The starting design is a 63-residue minibinder that lays two helices and a tail loop against a cyclic nucleotide-binding domain-containing protein from Pseudomonadota.

Target sequence: MKKMELNSGNTIFKKGDPSDGLYIVGKGSVGIYFPTNHTMEKPDIVLKANEIVGEMGVIDIAPRMATAKALEDSVIIFVSTKEFEKKLEDSDMIIRGVMAILSERLRDIQKRR

Starting binder: GPSIEELYNRKKEFIKAFVKAGIEIAKEIKDKKEKKEFIAQFKQQVKSLNRSAKTLKETGLYY

Predicted complex (target, then binder):
Amino acid sequence: MKKMELNSGNTIFKKGDPSDGLYIVGKGSVGIYFPTNHTMEKPDIVLKANEIVGEMGVIDIAPRMATAKALEDSVIIFVSTKEFEKKLEDSDMIIRGVMAILSERLRDIQKRR
Amino acid sequence: GPSIEELYNRKKEFIKAFVKAGIEIAKEIKDKKEKKEFIAQFKQQVKSLNRSAKTLKETGLYY
């Protein structure tokens, strides 16, 4: 689980990139741009604190379908698909990965840094 | 590759697992203030996942 600080306009991932995990917005905001958004002047979707993007990379191994960019100075949390490498059925692996995400969020709250 | 319906079903299963895990973790938080903060953040995360699932079902697009 990796905390990343981004400036306004920084790209998180682009359409076609390999999906290697999901992101949670910690602070700031993230814009999502679908391929049909040719101007990229306005995001198709705006994600704010505690919202999640890219979970399809955990659910299914598929390239990114959209481009994600920070709309302002932001902090995002990356959780890799490697954290789901277990000897479990797909549904059990998903549950354990979700528990890992939530457990790390709980640890951060308890530490109060 | 998997159909939109297949992806949607997998996403719904992910959300079910996410909710189940969040409820179990919330039960383990002893501090009342920390529990409230966790639940508030968790609800926002579930709302975000449901929104993205709706977008996938209605448009075939995911993010």
């Amino acid at each position: 689980m990796k905390k990343m600080e981004l400036n306004s306009g920084n790209t998180i991932f682009k359409k076609g990139d390999p999906s290697d995990g999901l992101y949670i917005v910690g602070k700031g905001s993230v814009g999502i741009y679908f391929p049909t958004n040719h101007t990229m002047e306005k995001p198709d979707i705006v994600l704010k604190a505690n919202e999640i993007v890219g979970e399809m990379g955990v659910i299914d191994i598929a390239p990114r379908m959209a481009t994600a960019k920070a709309l302002e100075d932001s902090v995002i949390i990356f959780v890799s698909t490697k954290e789901f490498e277990k000897k479990l059925e797909d549904s059990d692996m998903i549950i354990r990965g979700v528990m890992a995400i939530l457990s790390e969020r709980l640890r951060d709250i308890q530490k109060r840094r | 590759g998997p159909s939109i319906e297949e992806l949607y079903n997998r996403k719904k299963e992910f959300i079910k697992a996410f909710v189940k895990a969040g409820i179990e973790i919330a039960k383990e938080i002893k501090d009342k203030k920390e529990k409230k903060e966790f639940i508030a953040q968790f609800k926002q995360q579930v709302k975000s996942l449901n929104r993205s699932a709706k977008t996938l079902k209605e448009t075939g697009l995911y993010y």

The binder's first helix runs from target Met56 and Asp60 toward Leu102, its second crosses target Asn50, Ile52 and Glu55, and its tail rests on target Phe34 and Met65. All structures and changes in binding here are computed, not measured. Each candidate edits the template, meaning the best binder so far.

## Candidate 1

In the first helix, Leu7 touches target Met56 and Asp60, while Phe14 touches target Glu55, Ile59, Ile94 and Val98. Does L7F+F14M hurt or help binding?

Prediction: It hurts. Phe7 keeps the same partners, but Met14 loses target Ile94 and Val98. Reduced hydrophobic packing may be responsible, though neither edit is isolated.

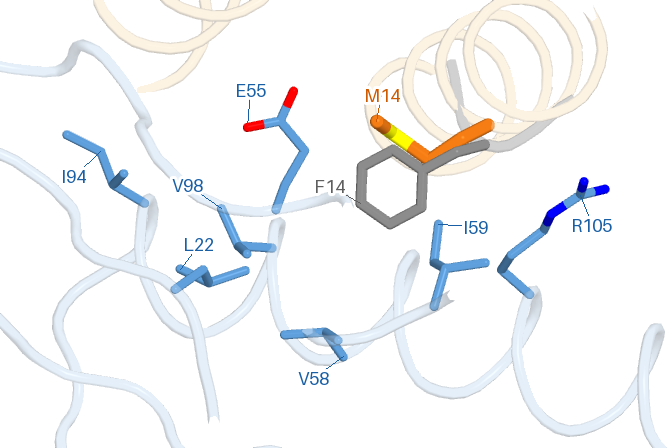
F14M is shown near target Ile59, Ile94 and Val98, with the old side chain gray, the new orange and the target's residues blue. Only one of the repeated predictions is pictured each time, with dashes for its possible hydrogen bonds; the text goes by what most predictions agree on, which may be fewer bonds.

## Candidate 2

Leu49, in the second helix, lies against target Ile52 and Glu55, and binder Leu7 against target Met56 and Asp60. Would L7F+L49Y be worth keeping?

Prediction: No, binding declines sharply, and no reliable pose emerges. Since Phe7 allowed a pose before, crowding by the bulkier Tyr49 is the likelier cause.

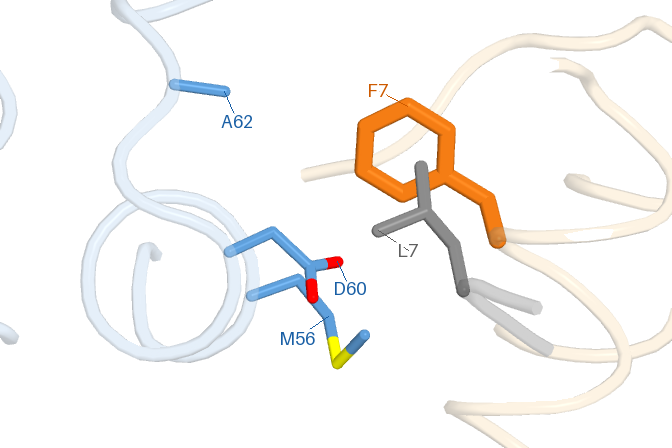
L7F is shown beside target Met56, Asp60 and Ala62.

## Candidate 3

In the first helix, Glu24 has no lasting contact and Ile25 touches target Leu102. Does E24K+I25E gain or lose affinity?

Prediction: It gains affinity and becomes the template. The pose shifts, with salt bridges from Lys24 to target Asp92 and from Glu25 to target Arg96. Complementary charges probably explain the pair's benefit.

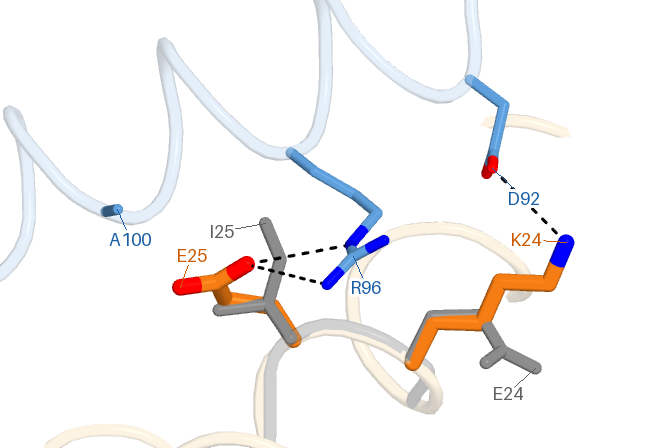
E24K+I25E is shown near target Asp92, Arg96 and Ala100, with the old binder overlaid on the new pose.

## Candidate 4

First-helix Lys11 forms a salt bridge with target Glu55 and touches Met56 and Ile59. Second-helix Gln44 hydrogen-bonds to target Asn50. Does K11A+Q44K help or hurt?

Prediction: It helps, and both edits carry forward. Ala11 touches only target Met56, and Lys44 meets target Asn50 without the hydrogen bond. Binder Arg10 gains a bond to target Ile59's backbone, but several salt bridges disappear, so the contacts do not readily explain the gain.

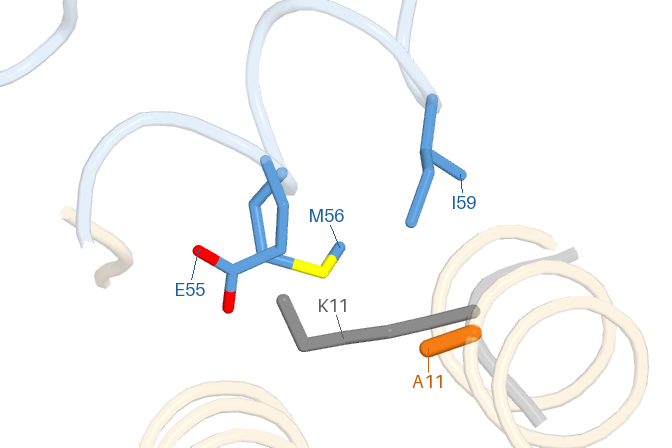
K11A is shown beside target Glu55, Met56 and Ile59.

## Candidate 5

In the tail, Tyr62 nestles among target Met56, Gly57 and Met65 and hydrogen-bonds to Asp60. Is Y62H worth adopting?

Prediction: No, binding declines. His62 keeps the hydrogen bond but loses target Gly57, and binder Tyr63 loses target Val53. The smaller ring probably fills this site less well.

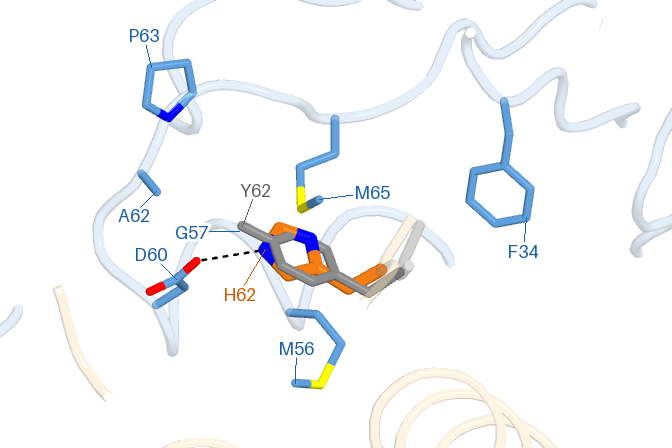
Y62H is shown among target Met56, Gly57, Asp60 and Met65.

## Candidate 6

Ser52, in the second helix, hydrogen-bonds to target Glu55. Does affinity rise or fall with S52R?

Prediction: It falls steeply, and the binder cannot be placed with confidence. Arginine could pair with glutamate in principle, but probably lacks room here.

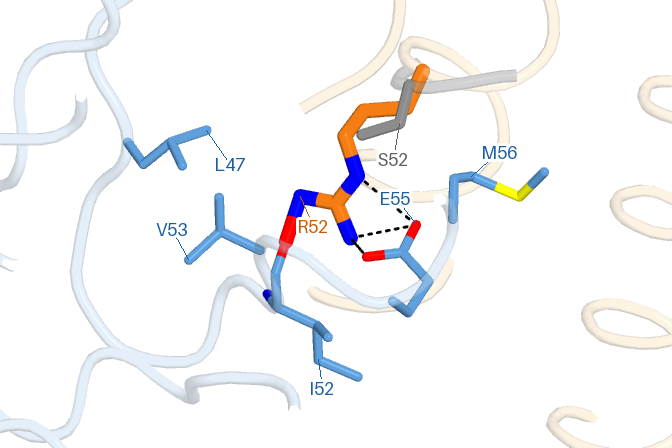
S52R is shown near target Ile52, Glu55 and Met56.

## Candidate 7

Second-helix Glu37 has no steady target partner in the template. Does E37I hurt or help binding?

Prediction: It helps, and joins the template. Ile37 rests against target Arg107, plausibly using the nonpolar stretch of the arginine side chain as a packing surface.

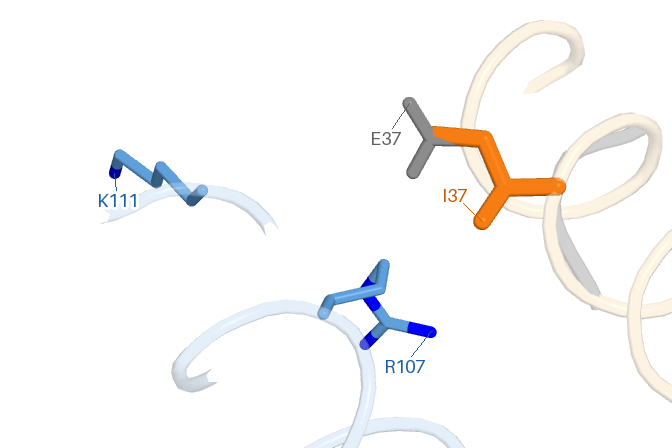
E37I is shown beside target Arg107 and Lys111.

## Candidate 8

In the first helix, Glu25 pairs with target Arg96 and touches Ala100, while binder Glu28 grazes the same arginine. Would E25I+E28S be worth keeping?

Prediction: No, binding weakens. Ile25 contacts target Arg96 and Met99 without a salt bridge, and Ser28 has no steady partner. Removing two negative charges near the arginine is the likely cost.

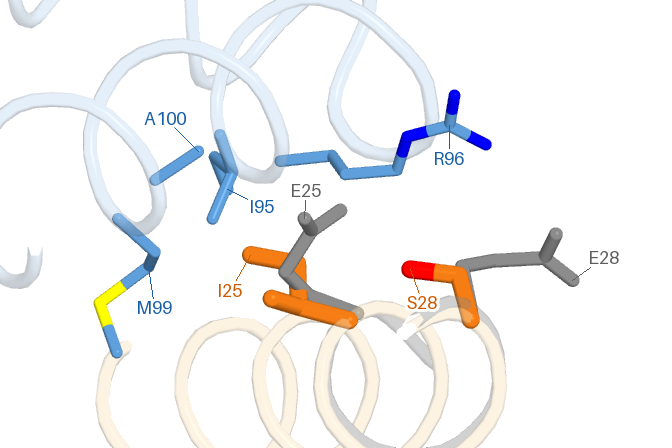
E25I+E28S is shown near target Arg96, Met99 and Ala100.

## Candidate 9

Second-helix Arg51 forms a salt bridge with target Glu51, and the tail's Tyr62 bonds to target Asp60. Does R51K+Y62H gain or lose affinity?

Prediction: It loses a great deal. Lys51 merely brushes target Val46, while His62 bonds to the backbone of target Pro63 instead. Y62H alone cost less on an earlier template, suggesting that the lost salt bridge matters.

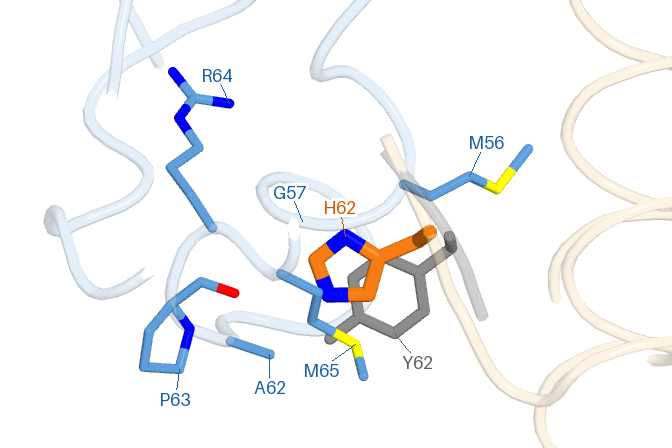
Y62H is shown near target Pro63, Arg64 and Met65, with the old binder overlaid on the new pose.

## Candidate 10

Binder Glu25 pairs with target Arg96, and binder Leu49 touches target Ile52 and Glu55. Does E25A+L49I help or hurt?

Prediction: It hurts badly. Ala25 only grazes the target, Ile49 loses target Glu55, and binder Glu28 approaches the like-charged target Asp92. Lost pairing, poorer packing and repulsion may all contribute.

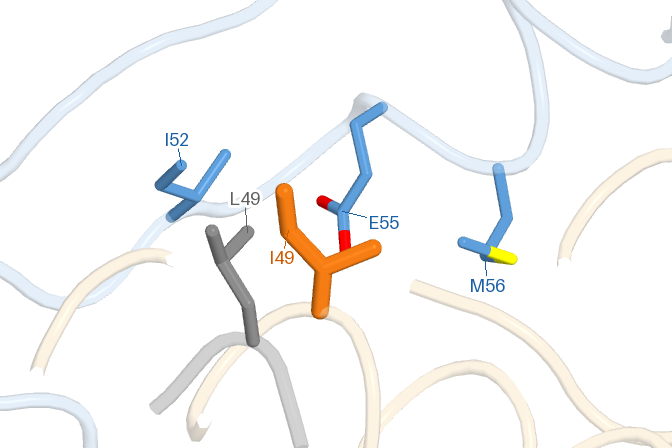
L49I is shown beside target Ile52, Glu55 and Met56.

## Candidate 11

Binder Tyr62 still contacts target Met56, Gly57, Asp60 and Met65. Is Y62H alone worth adopting now that the template carries Ile37?

Prediction: No, binding declines. His62 loses target Gly57, and its neighbours lose target Met65 and Val53, suggesting a looser tail. The drop is smaller than with R51K added, which supports a role for binder Arg51.

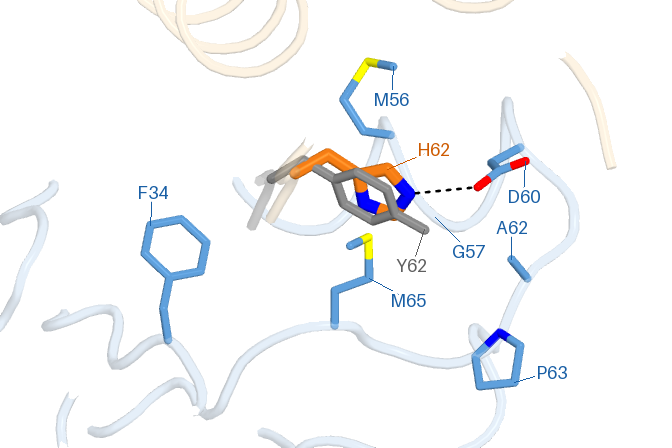
Y62H is shown among target Met56, Gly57, Asp60 and Met65.

## Candidate 12

In the second helix, Ser52 bonds to target Glu55, and Thr55 lightly contacts target Phe34 and Ile45. Does S52R+T55I raise or lower affinity?

Prediction: It lowers affinity greatly, leaving no dependable pose. S52R did this alone, so the arginine is probably enough, and the effect of T55I remains unknown.

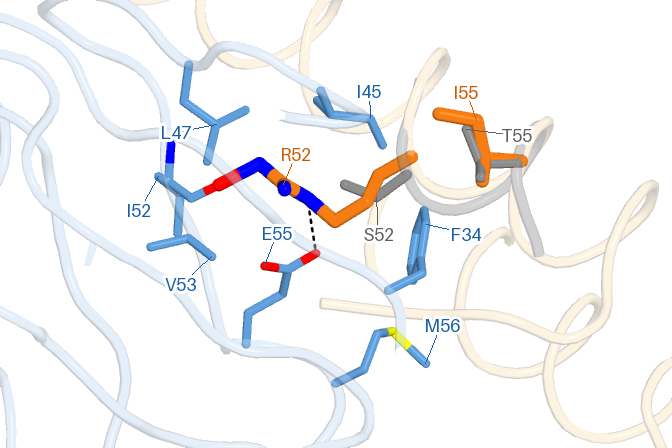
S52R+T55I is shown near target Phe34, Ile45 and Glu55.

## Candidate 13

First-helix Phe14 now lies against target Ile59 and Phe84. Does F14L hurt or help binding?

Prediction: It hurts. Leu14 keeps both partners, so its contacts alone do not explain the loss. An aromatic ring may cover this hydrophobic patch more fully.

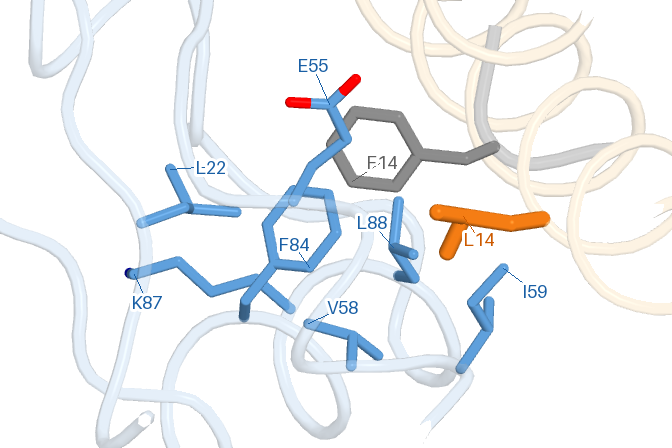
F14L is shown near target Ile59, Phe84 and Leu88.

## Candidate 14

Binder Lys24 pairs with target Asp92, and binder Tyr62 bonds to target Asp60 beside Gly57. Would K24Y+Y62A be worth keeping?

Prediction: No, binding drops sharply. Tyr24 only skims target Asp92, and Ala62 retains just target Met56 and Met65. Two separate anchors appear weakened, though their shares of the loss are unknown.

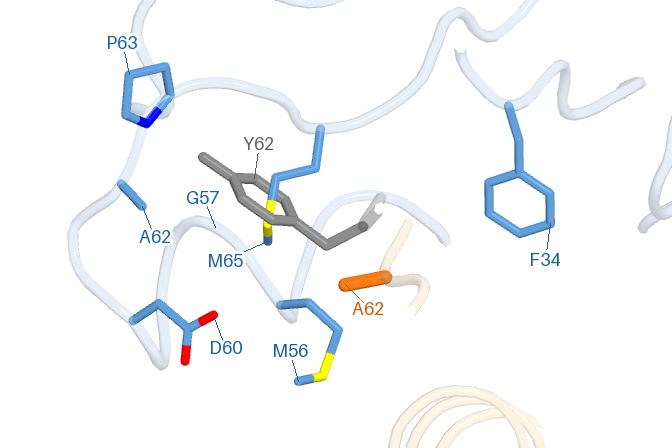
Y62A is shown among target Met56, Asp60 and Met65.

## Candidate 15

Binder Glu25 forms a salt bridge with target Arg96, which binder Glu28 just reaches. Does E25I+E28N gain or lose affinity?

Prediction: It loses heavily. Ile25 touches only target Ile95, and Asn28 has no steady partner. Lost charge pairing again seems likely. Asparagine at 28 fares worse than serine did, perhaps because the binder settles differently, with its Gln45 leaving target Ile52.

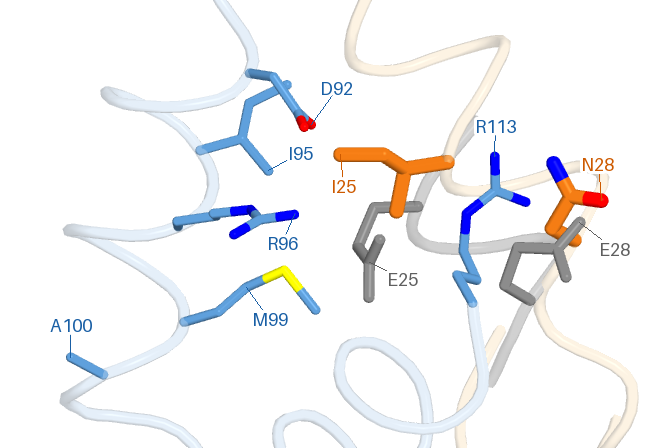
E25I+E28N is shown near target Asp92, Ile95 and Arg96.

## Candidate 16

Second-helix Phe38 rests on target Met99 and Ser103, while the tail's Tyr62 contacts target Met56, Gly57, Asp60 and Met65. Does F38Y+Y62R help or hurt?

Prediction: It hurts greatly. Tyr38 has no lasting contact, and Arg62 forms a salt bridge with target Asp60 but loses Met56 and Gly57. The new charge pair apparently cannot replace the packing lost at both sites.

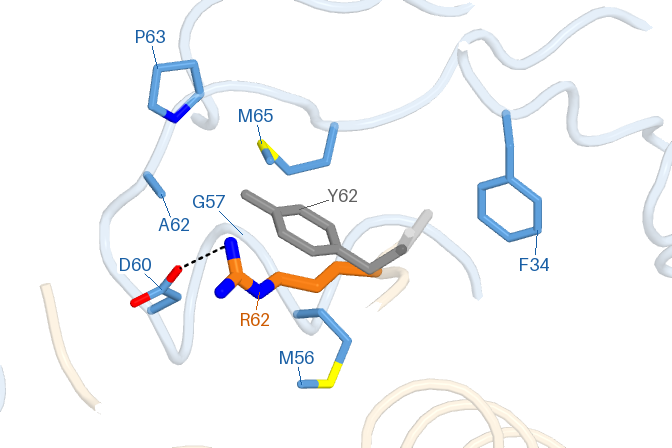
Y62R is shown among target Met56, Gly57, Asp60 and Met65.

## What the target wants

The best design is candidate 7, which carries K11A+E24K+I25E+E37I+Q44K. It is predicted to bind far better than the start, with a confidently modelled interface.

Final binder: GPSIEELYNRAKEFIKAFVKAGIKEAKEIKDKKEKKIFIAQFKKQVKSLNRSAKTLKETGLYY

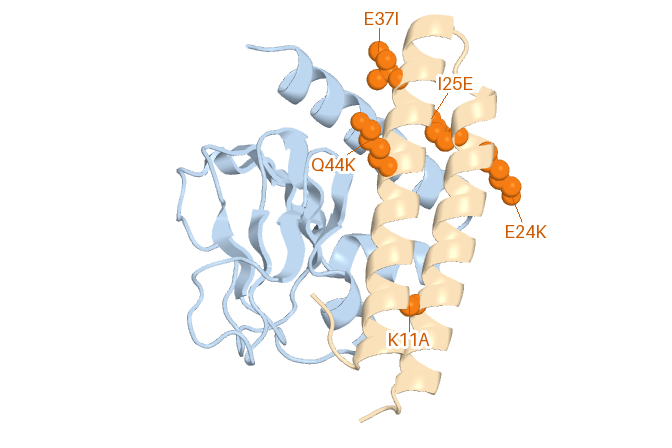
The final complex shows the target in pale blue and the binder in pale orange, with side chains changed from the start as orange spheres.

On the binder's first helix, the predictions favor an aromatic Phe14 against target Ile59 and Phe84, a positive Lys24 facing target Asp92, and a negative Glu25 facing target Arg96. Binder Ala11 and Lys44 are supported only as a pair.

On the second helix, they favor a nonpolar Ile37 against target Arg107, Arg51 reaching target Glu51, and a small, polar Ser52 at target Glu55. Hydrophobic binder Phe38 and Leu49 look worth retaining, although neither is edited alone. In the tail, they favor Tyr62 for combined packing and hydrogen bonding, beside the unedited Tyr63 on the target's hydrophobic strand residues.

The predictions argue against arginine at binder position 52, replacing the rings at 14 or 62, and stripping away the negative charge that faces target Arg96.